A phenylalanine exposed on a helix, with an arginine beside it and another a turn away, marked the site on the target, a transcriptional repressor from Chloroflexota. The starting design was a helical minibinder of 87 residues. Nothing was measured experimentally; all structures and binding effects were computational predictions.

Target sequence: MTDRALSPRAQRLRDAGHKLTNARLAVLDALETGGGHMTSTEILNRVNARDASIGRASVFRALDLFTRLSIIRPTYIDSSMTPAYVMLPDGHHHHIICTNCNRVIEFEDCGLNRLAAELERRLNVQLTGHLLEFYGLCDRCAS

Starting binder: QLSLEEAREILNRLMDRFLEFAKRDPEIAEKLAEELDRFLSYFVRRFGKDALREFLNEYFGDDPDEYENDDSEAGRLYRRIIRRYFQ

The predicted pose of the binder on its target:
């Protein structure tokens, strides 16, 4: 980590009044460069490889903080007890994951506005966001 | 019989599991805490308090910016271990 430039999420942490500790920056970098779904074990390994002086407890504190600030969301795939952390996208970027080659395809326009409006009316709730993820075969695997 | 390196790895896993799951379910957190406490007792008997101190320094680090989370599960766990073994 030779470059001191702050990511947009790191700047938002500072602007929200949170110190940019070494642990917080290392965890954020691991999440941003890790390509999507990361378990706590994977995050710990990447943080330790970059700076072995960062304690494991500080990593868990950072994950808790980032979850409270909606920077990440823990997900539990299948019946796993260990969560995978997903960075919440800006602008509602959504993913299709190829189940054969693990290629990730991003899309922005999910087309759920009509459904969301119907749910708000029917259930008398106000929706403030959604997360959408599909699993299937990419163009290379679906021949 | 465990080597020190193997025992430290087990401690890492037990501590990680406790901190990850303590907020999720109080009954799971209690069972994990009991498992951790039993292994801590074994670790101290086998390797001594100095080895535990070295493990704790590495696991919790020396990051004073974590004081704002003093009521965190990690903070409570640290204080409980310190009180039991280093009072």
């Amino acid at each position: 980590m030779t470059d001191r430039a702050l990511s947009p999420r790191a700047q938002r942490l500072r602007d929200a009044g949170h110190k940019l500790t070494n642990a917080r920056l290392a965890v954020l970098d691991a999440l941003e460069t890790g390509g999507g779904h990361m378990t706590s074990t994977e995050i710990l390994n990447r943080v330790n490889a970059r700076d072995a002086s960062i304690g494991r407890a500080s990593v868990f504190r950072a994950l808790d903080l980032f979850t409270r600030l909606s920077i990440i969301r823990p997900t539990y795939i299948d019946s796993s007890m260990t969560p995978a952390y997903v960075m919440l996208p800006d602008g509602h970027h959504h993913h299709i994951i190829c189940t054969n080659c693990n290629r990730v395809i991003e899309f922005e326009d999910c087309g759920l506005n009509r459904l969301a409006a119907e749910l708000e009316r029917r259930l008398n709730v106000q929706l403030t966001g959604h997360l959408l993820e599909f699993y299937g075969l990419c163009d290379r695997c679906a021949s | 019989q465990l080597s020190l390196e193997e025992a430290r790895e087990i401690l890492n896993r037990l501590m990680d599991r406790f901190l990850e799951f303590a907020k999720r379910d109080p009954e799971i957190a209690e069972k994990l805490a009991e498992e951790l406490d039993r292994f801590l007792s074994y670790f101290v008997r086998r390797f001594g308090k100095d080895a535990l101190r070295e493990f704790l320094n590495e696991y919790f680090g020396d990051d004073p910016d974590e004081y704002e989370n003093d009521d965190s599960e990690a903070g409570r766990l640290y204080r409980r271990i310190i009180r039991r073994y280093f009072q």

The binder's first helix lay across the target's Phe60, touching it with Asp16, Leu19 and Glu20. Asp16 also formed a salt bridge with target Arg56, and Glu20 a hydrogen bond with target Ser40. In the third helix, binder Tyr59 made backbone hydrogen bonds with target Arg56 and Ala57, while in the fourth, Glu66 paired with target Arg61. Each step applied swaps to the parent, meaning the best design up to that point.

## Step 1: Asn12 and Glu20

With Asn12Asp/Glu20Val, the modelled complex seemed far more loosely bound. In the parent, Asn12 rested against target Arg56, and Glu20 bonded to Ser40 while lying against Phe60 and Pro83. The variant could not be placed reliably on the target. Valine cannot accept a hydrogen bond from serine, a plausible cause, although the two swaps were not separated.

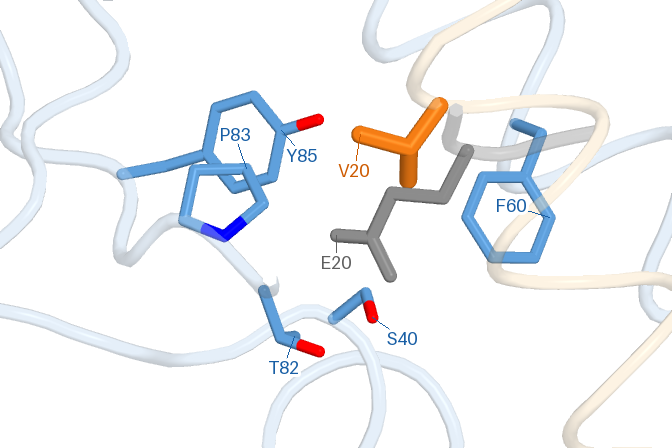
Glu20Val near target Ser40, Phe60, Pro83 and Tyr85, with the old side chain in gray, the new one in orange and target residues in blue. Only one of the repeated predictions is pictured each time, with dashes for its possible hydrogen bonds; the description keeps to bonds found in a majority of the models.

## Step 2: Asn12 and Gly61

Introduced into the parent, Asn12Asp/Gly61Asn impaired predicted binding. Asp12 kept the contact with target Arg56. In a binder loop, Gly61 had only grazed target Gly55, whereas Asn61 hydrogen-bonded to the backbone at Ser53 and Gly55; binder Glu66 also gained a bond to target Thr21. These added contacts did not explain the loss. Since the complex held together with Asp12, however, suspicion for the previous step fell more on Val20.

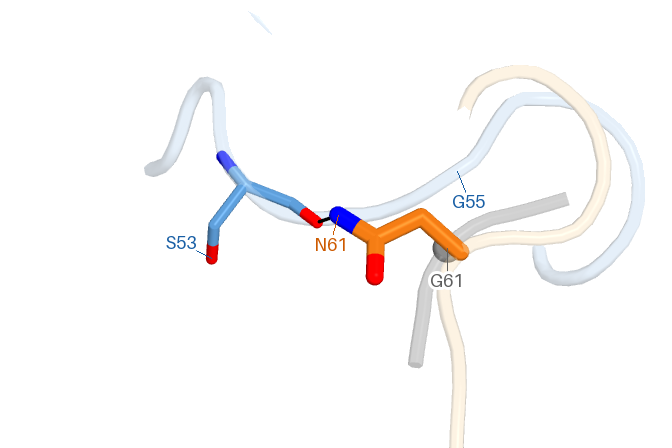
Gly61Asn beside target Ser53 and Gly55.

## Step 3: Leu19 and Glu20

Under Leu19Phe/Glu20Ile, computed binding was much worse. Leu19 had touched target Ala57 and Phe60, but Phe19 met only Phe60. Ile20 lay against target Phe60 and Thr82, giving up the Ser40 bond and the Pro83 contact. Either swap could have contributed, but extra hydrophobic character beside the target's aromatic ring apparently did not pay for what was lost.

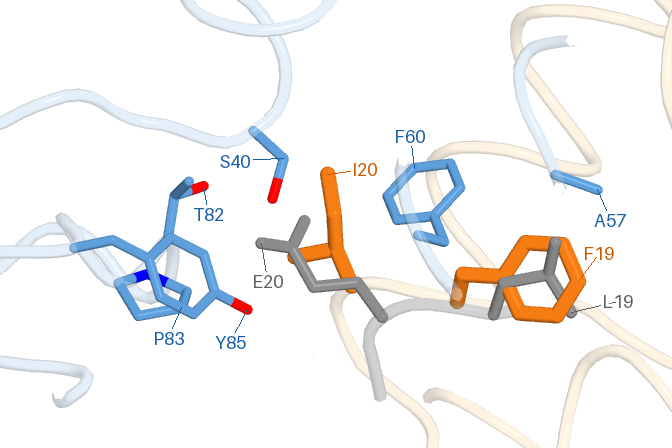
Leu19Phe/Glu20Ile with target Ser40, Ala57, Phe60, Thr82 and Pro83.

## Step 4: The binder's Phe60

With Phe60Leu installed, the design was predicted to be a roughly equivalent binder, and the parent was retained. The binder's own Phe60, in the third helix, had leaned on target Ala57; leucine only brushed Gly55, Ala57 and Ser58. Binder Glu20 meanwhile gained a hydrogen bond to target Tyr85. An aromatic ring thus seemed dispensable at position 60.

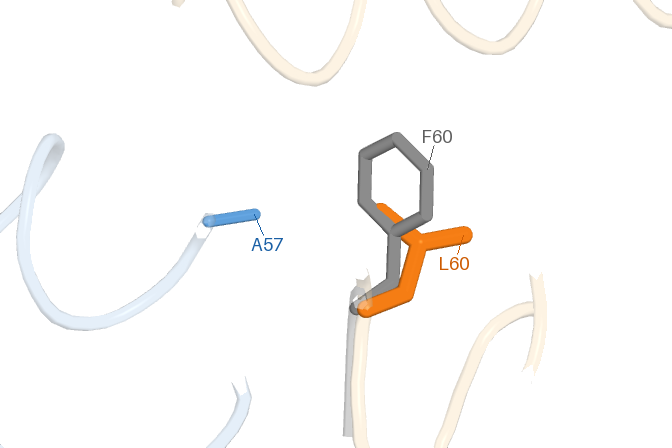
The binder's Phe60Leu swap next to target Ala57.

## Step 5: Glu20

For Glu20Gly, predicted affinity decreased relative to the parent. Glycine lost the bond to target Ser40 and scarcely reached Phe60, Pro83 or Tyr85. New contacts from binder Phe21, Arg24 and Ser72, to target Tyr76, Pro74 and Arg61 respectively, did not compensate. This single swap showed that the glutamate mattered, though glycine may also have destabilized the helix.

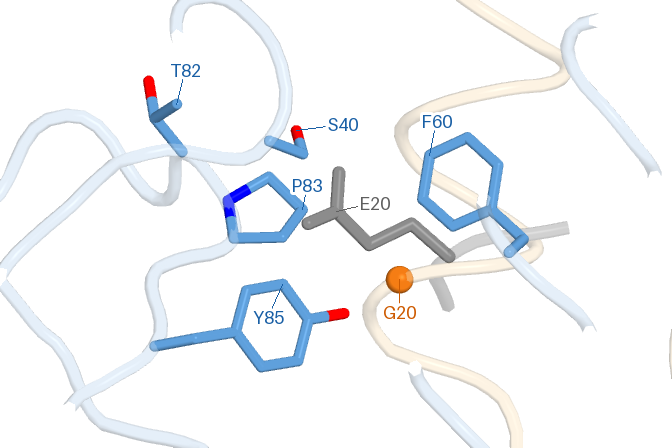
Glu20Gly facing target Ser40, Phe60, Pro83 and Tyr85.

## Step 6: Tyr67

Tyr67Phe yielded a binder predicted to grip the target more firmly, and it became the parent. Tyr67, in the fourth helix, had made no lasting contact with the target, whereas Phe67 settled against Ala57 and Arg61. Removing the hydroxyl probably let the ring lie on the alanine methyl and the arginine's aliphatic stem without burying a polar group. Binder Glu20 also bonded to target Tyr85, and Ser72 came against Arg61.

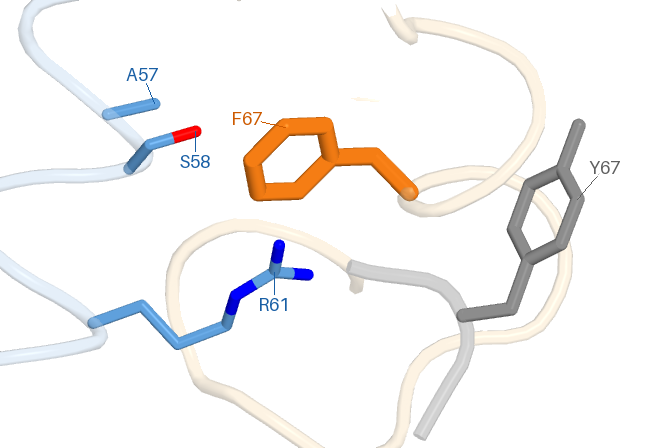
Tyr67Phe near target Ala57, Ser58 and Arg61, with the old binder laid onto the new pose.

## Step 7: Asp16 and Arg24

With Asp16His/Arg24Trp, the predicted complex appeared much looser, and no trustworthy binding arrangement emerged. Asp16 had paired with target Arg56 and touched Phe60, while Arg24, further along the first helix, only skimmed Tyr76 and Pro83. Histidine lacks the negative charge that complements arginine, making it a likely cause, but the bulky tryptophan could also have interfered.

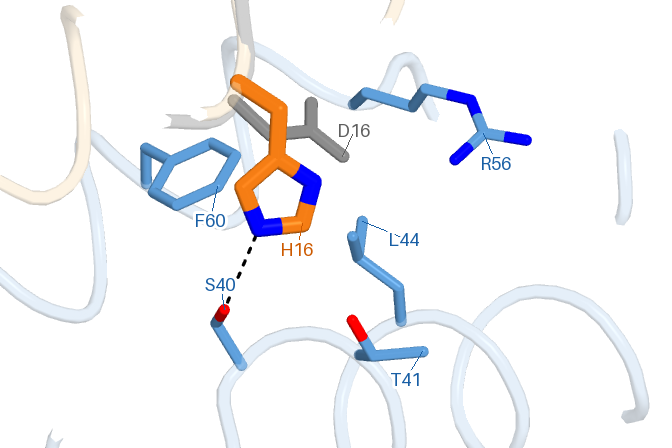
Asp16His with target Ser40, Leu44, Arg56 and Phe60.

## Step 8: Glu20

Placed in the parent, Glu20Ser weakened computed binding. Serine kept the contact with target Pro83 but lost Phe60 and the hydrogen bonds to Ser40 and Tyr85; binder Phe21 picked up target Tyr76. Polarity alone was insufficient, presumably because serine was too short to reach the target's hydroxyls.

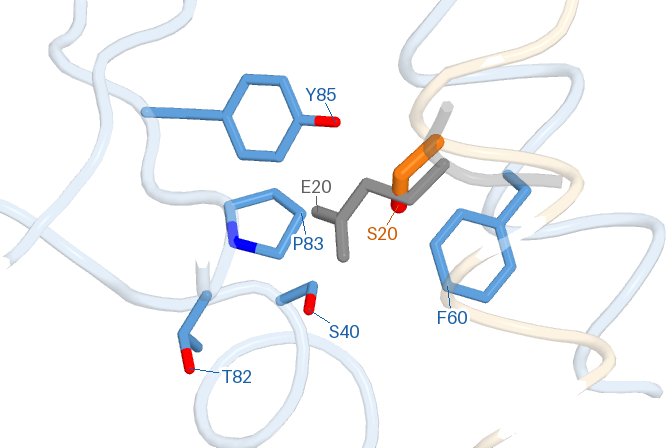
Glu20Ser opposite target Ser40, Phe60, Pro83 and Tyr85.

## Step 9: Asp16 and Phe67

Under Asp16Gln/Phe67Ala, predicted binding was far worse. The variant had no dependable docked structure. Glutamine removed the charge that paired with target Arg56, and alanine removed the ring that covered Ala57 and Arg61. Weakening separate parts of the interface together may have been too much, and the share of each swap remained unknown.

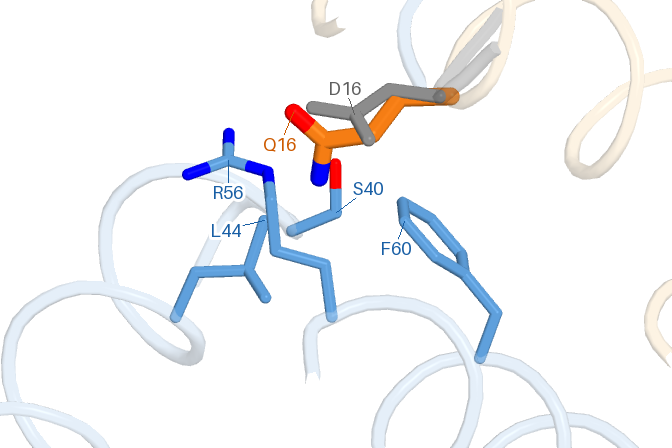
Asp16Gln near target Ser40, Leu44, Arg56 and Phe60, with the variant laid onto the earlier design's pose.

## Step 10: Glu20

With Glu20Leu installed, the design was expected to be a greatly inferior binder. Leucine preserved the contacts with target Phe60 and Pro83 but could not bond to Ser40 or Tyr85, and a new backbone hydrogen bond between binder Glu66 and target Arg61 did not offset this. The penalty was larger than those seen for glycine and serine, perhaps because a branched hydrocarbon shielded the target's hydroxyls from water while offering them no partner.

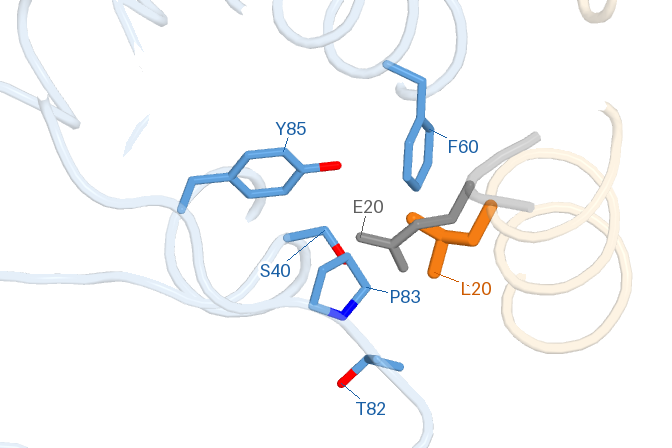
Glu20Leu among target Ser40, Phe60, Pro83 and Tyr85.

## Step 11: Leu19 and Glu66

For Leu19Phe/Glu66Met, computed affinity fell below the parent's. Position 19 touched target Phe60 before and after. Met66 lay against target Ala57 and Arg61 but could not keep the glutamate's salt bridge to that arginine. Binder Glu20 also lost target Tyr85, and Ser72 left Arg61. The missing charge pair was a reasonable explanation, although Phe19 could not be excluded.

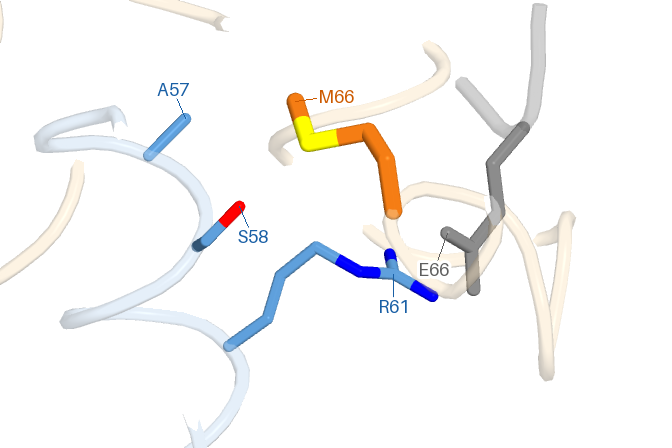
Glu66Met near target Ala57, Ser58 and Arg61, with the old binder laid onto the new pose.

## Step 12: Glu20 and Asp62

Glu20Met/Asp62Glu gave a binder expected to hold the target less firmly. Methionine retained only target Phe60, losing Pro83 and the bonds to Ser40 and Tyr85. In the loop, Asp62 had brushed target Ser53, while Glu62 found no steady partner; binder Glu66 also stopped resting against Arg61. The result suggested that length without a carboxylate was inadequate at position 20, though the loop swap may have contributed.

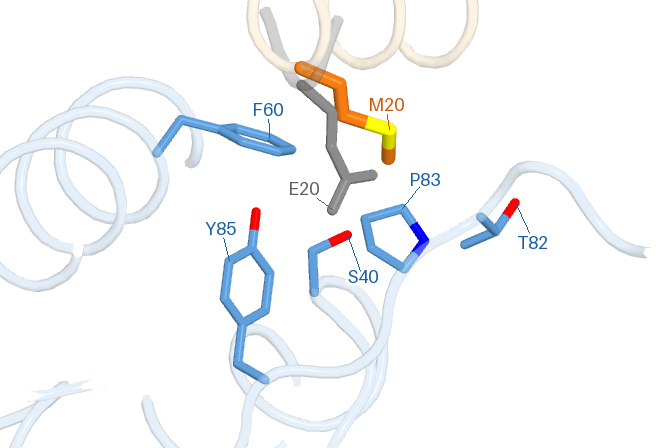
Glu20Met with target Ser40, Phe60, Pro83 and Tyr85.

## Step 13: Glu20 and Ile28

With Glu20Ser/Ile28Arg, the modelled complex seemed more loosely bound. Ser20 again kept only target Pro83, and binder Phe21 again reached Tyr76. In the second helix, Ile28 had lacked a steady contact, whereas Arg28 met target Met81. Binder Lys23 also no longer sat near the like-charged target Arg68. Neither change rescued the loss already seen with serine alone.

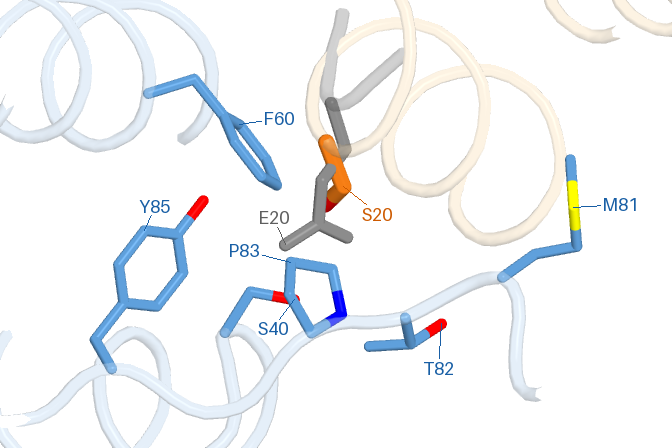
Glu20Ser with target Ser40, Phe60, Met81, Pro83 and Tyr85.

## Step 14: The binder's Phe60 and Asp63

Introduced into the parent, Phe60Tyr/Asp63Glu boosted predicted binding, and both swaps were carried forward. Tyr60 leaned on target Ala57 as phenylalanine had. Asp63, in the loop, had no persistent partner, but Glu63 formed a salt bridge with target Arg61, while binder Glu66 ceased to lie closely along that arginine. The extra methylene plausibly brought the carboxylate within reach, though neither swap was tested alone.

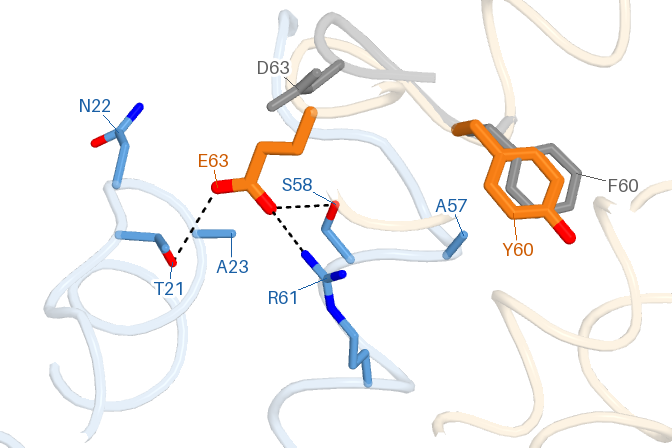
Phe60Tyr/Asp63Glu near target Thr21, Ala57, Ser58 and Arg61.

## Step 15: Glu20

Under Glu20Gln, computed binding was worse. Glutamine kept the bond to target Ser40 and the contact with Phe60, but lost Tyr85 and Pro83. Since the side chains are almost the same size, the difference pointed to the carboxylate, whose oxygens both accept hydrogen bonds; the amide replaces one with a donor.

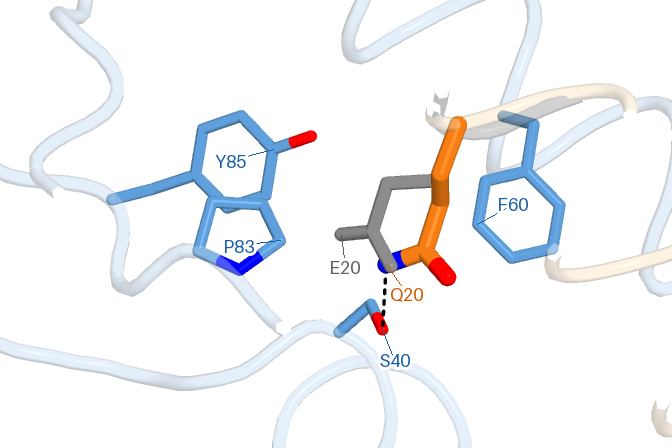
Glu20Gln beside target Ser40, Phe60, Pro83 and Tyr85.

## Step 16: Ile28

With Ile28Arg installed, the design was predicted to bind about as well as the parent, which was retained. Ile28 had by now come to graze target Met81, and arginine made fuller contact with it. This peripheral contact apparently added little, consistent with its failure to rescue Ser20.

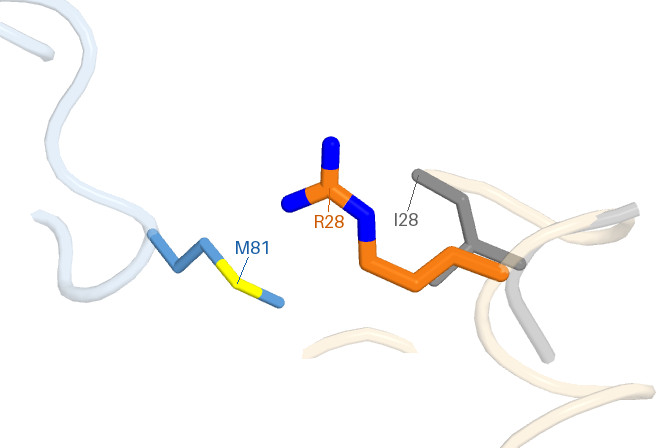
Ile28Arg next to target Met81.

## The resulting design

The best design was that of step 14, carrying Phe60Tyr/Asp63Glu/Tyr67Phe. It was predicted to bind better than the starting design, with a confidently modelled interface.

Final binder: QLSLEEAREILNRLMDRFLEFAKRDPEIAEKLAEELDRFLSYFVRRFGKDALREFLNEYYGDEPDEFENDDSEAGRLYRRIIRRYFQ

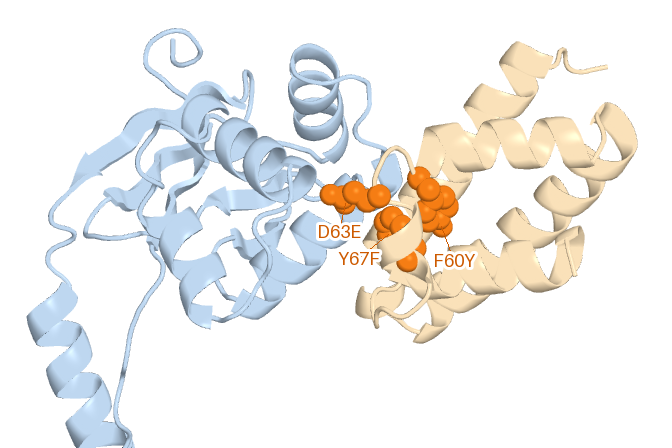
The whole final complex, with the target in pale blue, the binder in pale orange and side chains that differ from the start as orange spheres.

## What the target wanted

The predictions most clearly favored glutamate at binder position 20, long enough to lie against target Phe60 and Pro83 and able to accept hydrogen bonds from Ser40 and Tyr85. Every replacement fared worse, and variants with leucine, isoleucine or valine fared worst. The predictions also favored keeping Asp16 opposite target Arg56 and Leu19 against Phe60, although both were changed only alongside other swaps. Binder Tyr59 retained its backbone bonds to Arg56 and Ala57 but was never varied.

Around target Arg61, the models favored a nonpolar ring together with acidic side chains: phenylalanine rather than tyrosine at binder position 67, covering Ala57 and the arginine, with Glu63, Glu66 and Asp70 forming salt bridges in the final complex. Positions 28 and 60 appeared more tolerant. Overall, the predictions argued against trading the interface's carboxylates for neutral or hydrophobic groups, and against assuming that added peripheral contacts would make up the loss.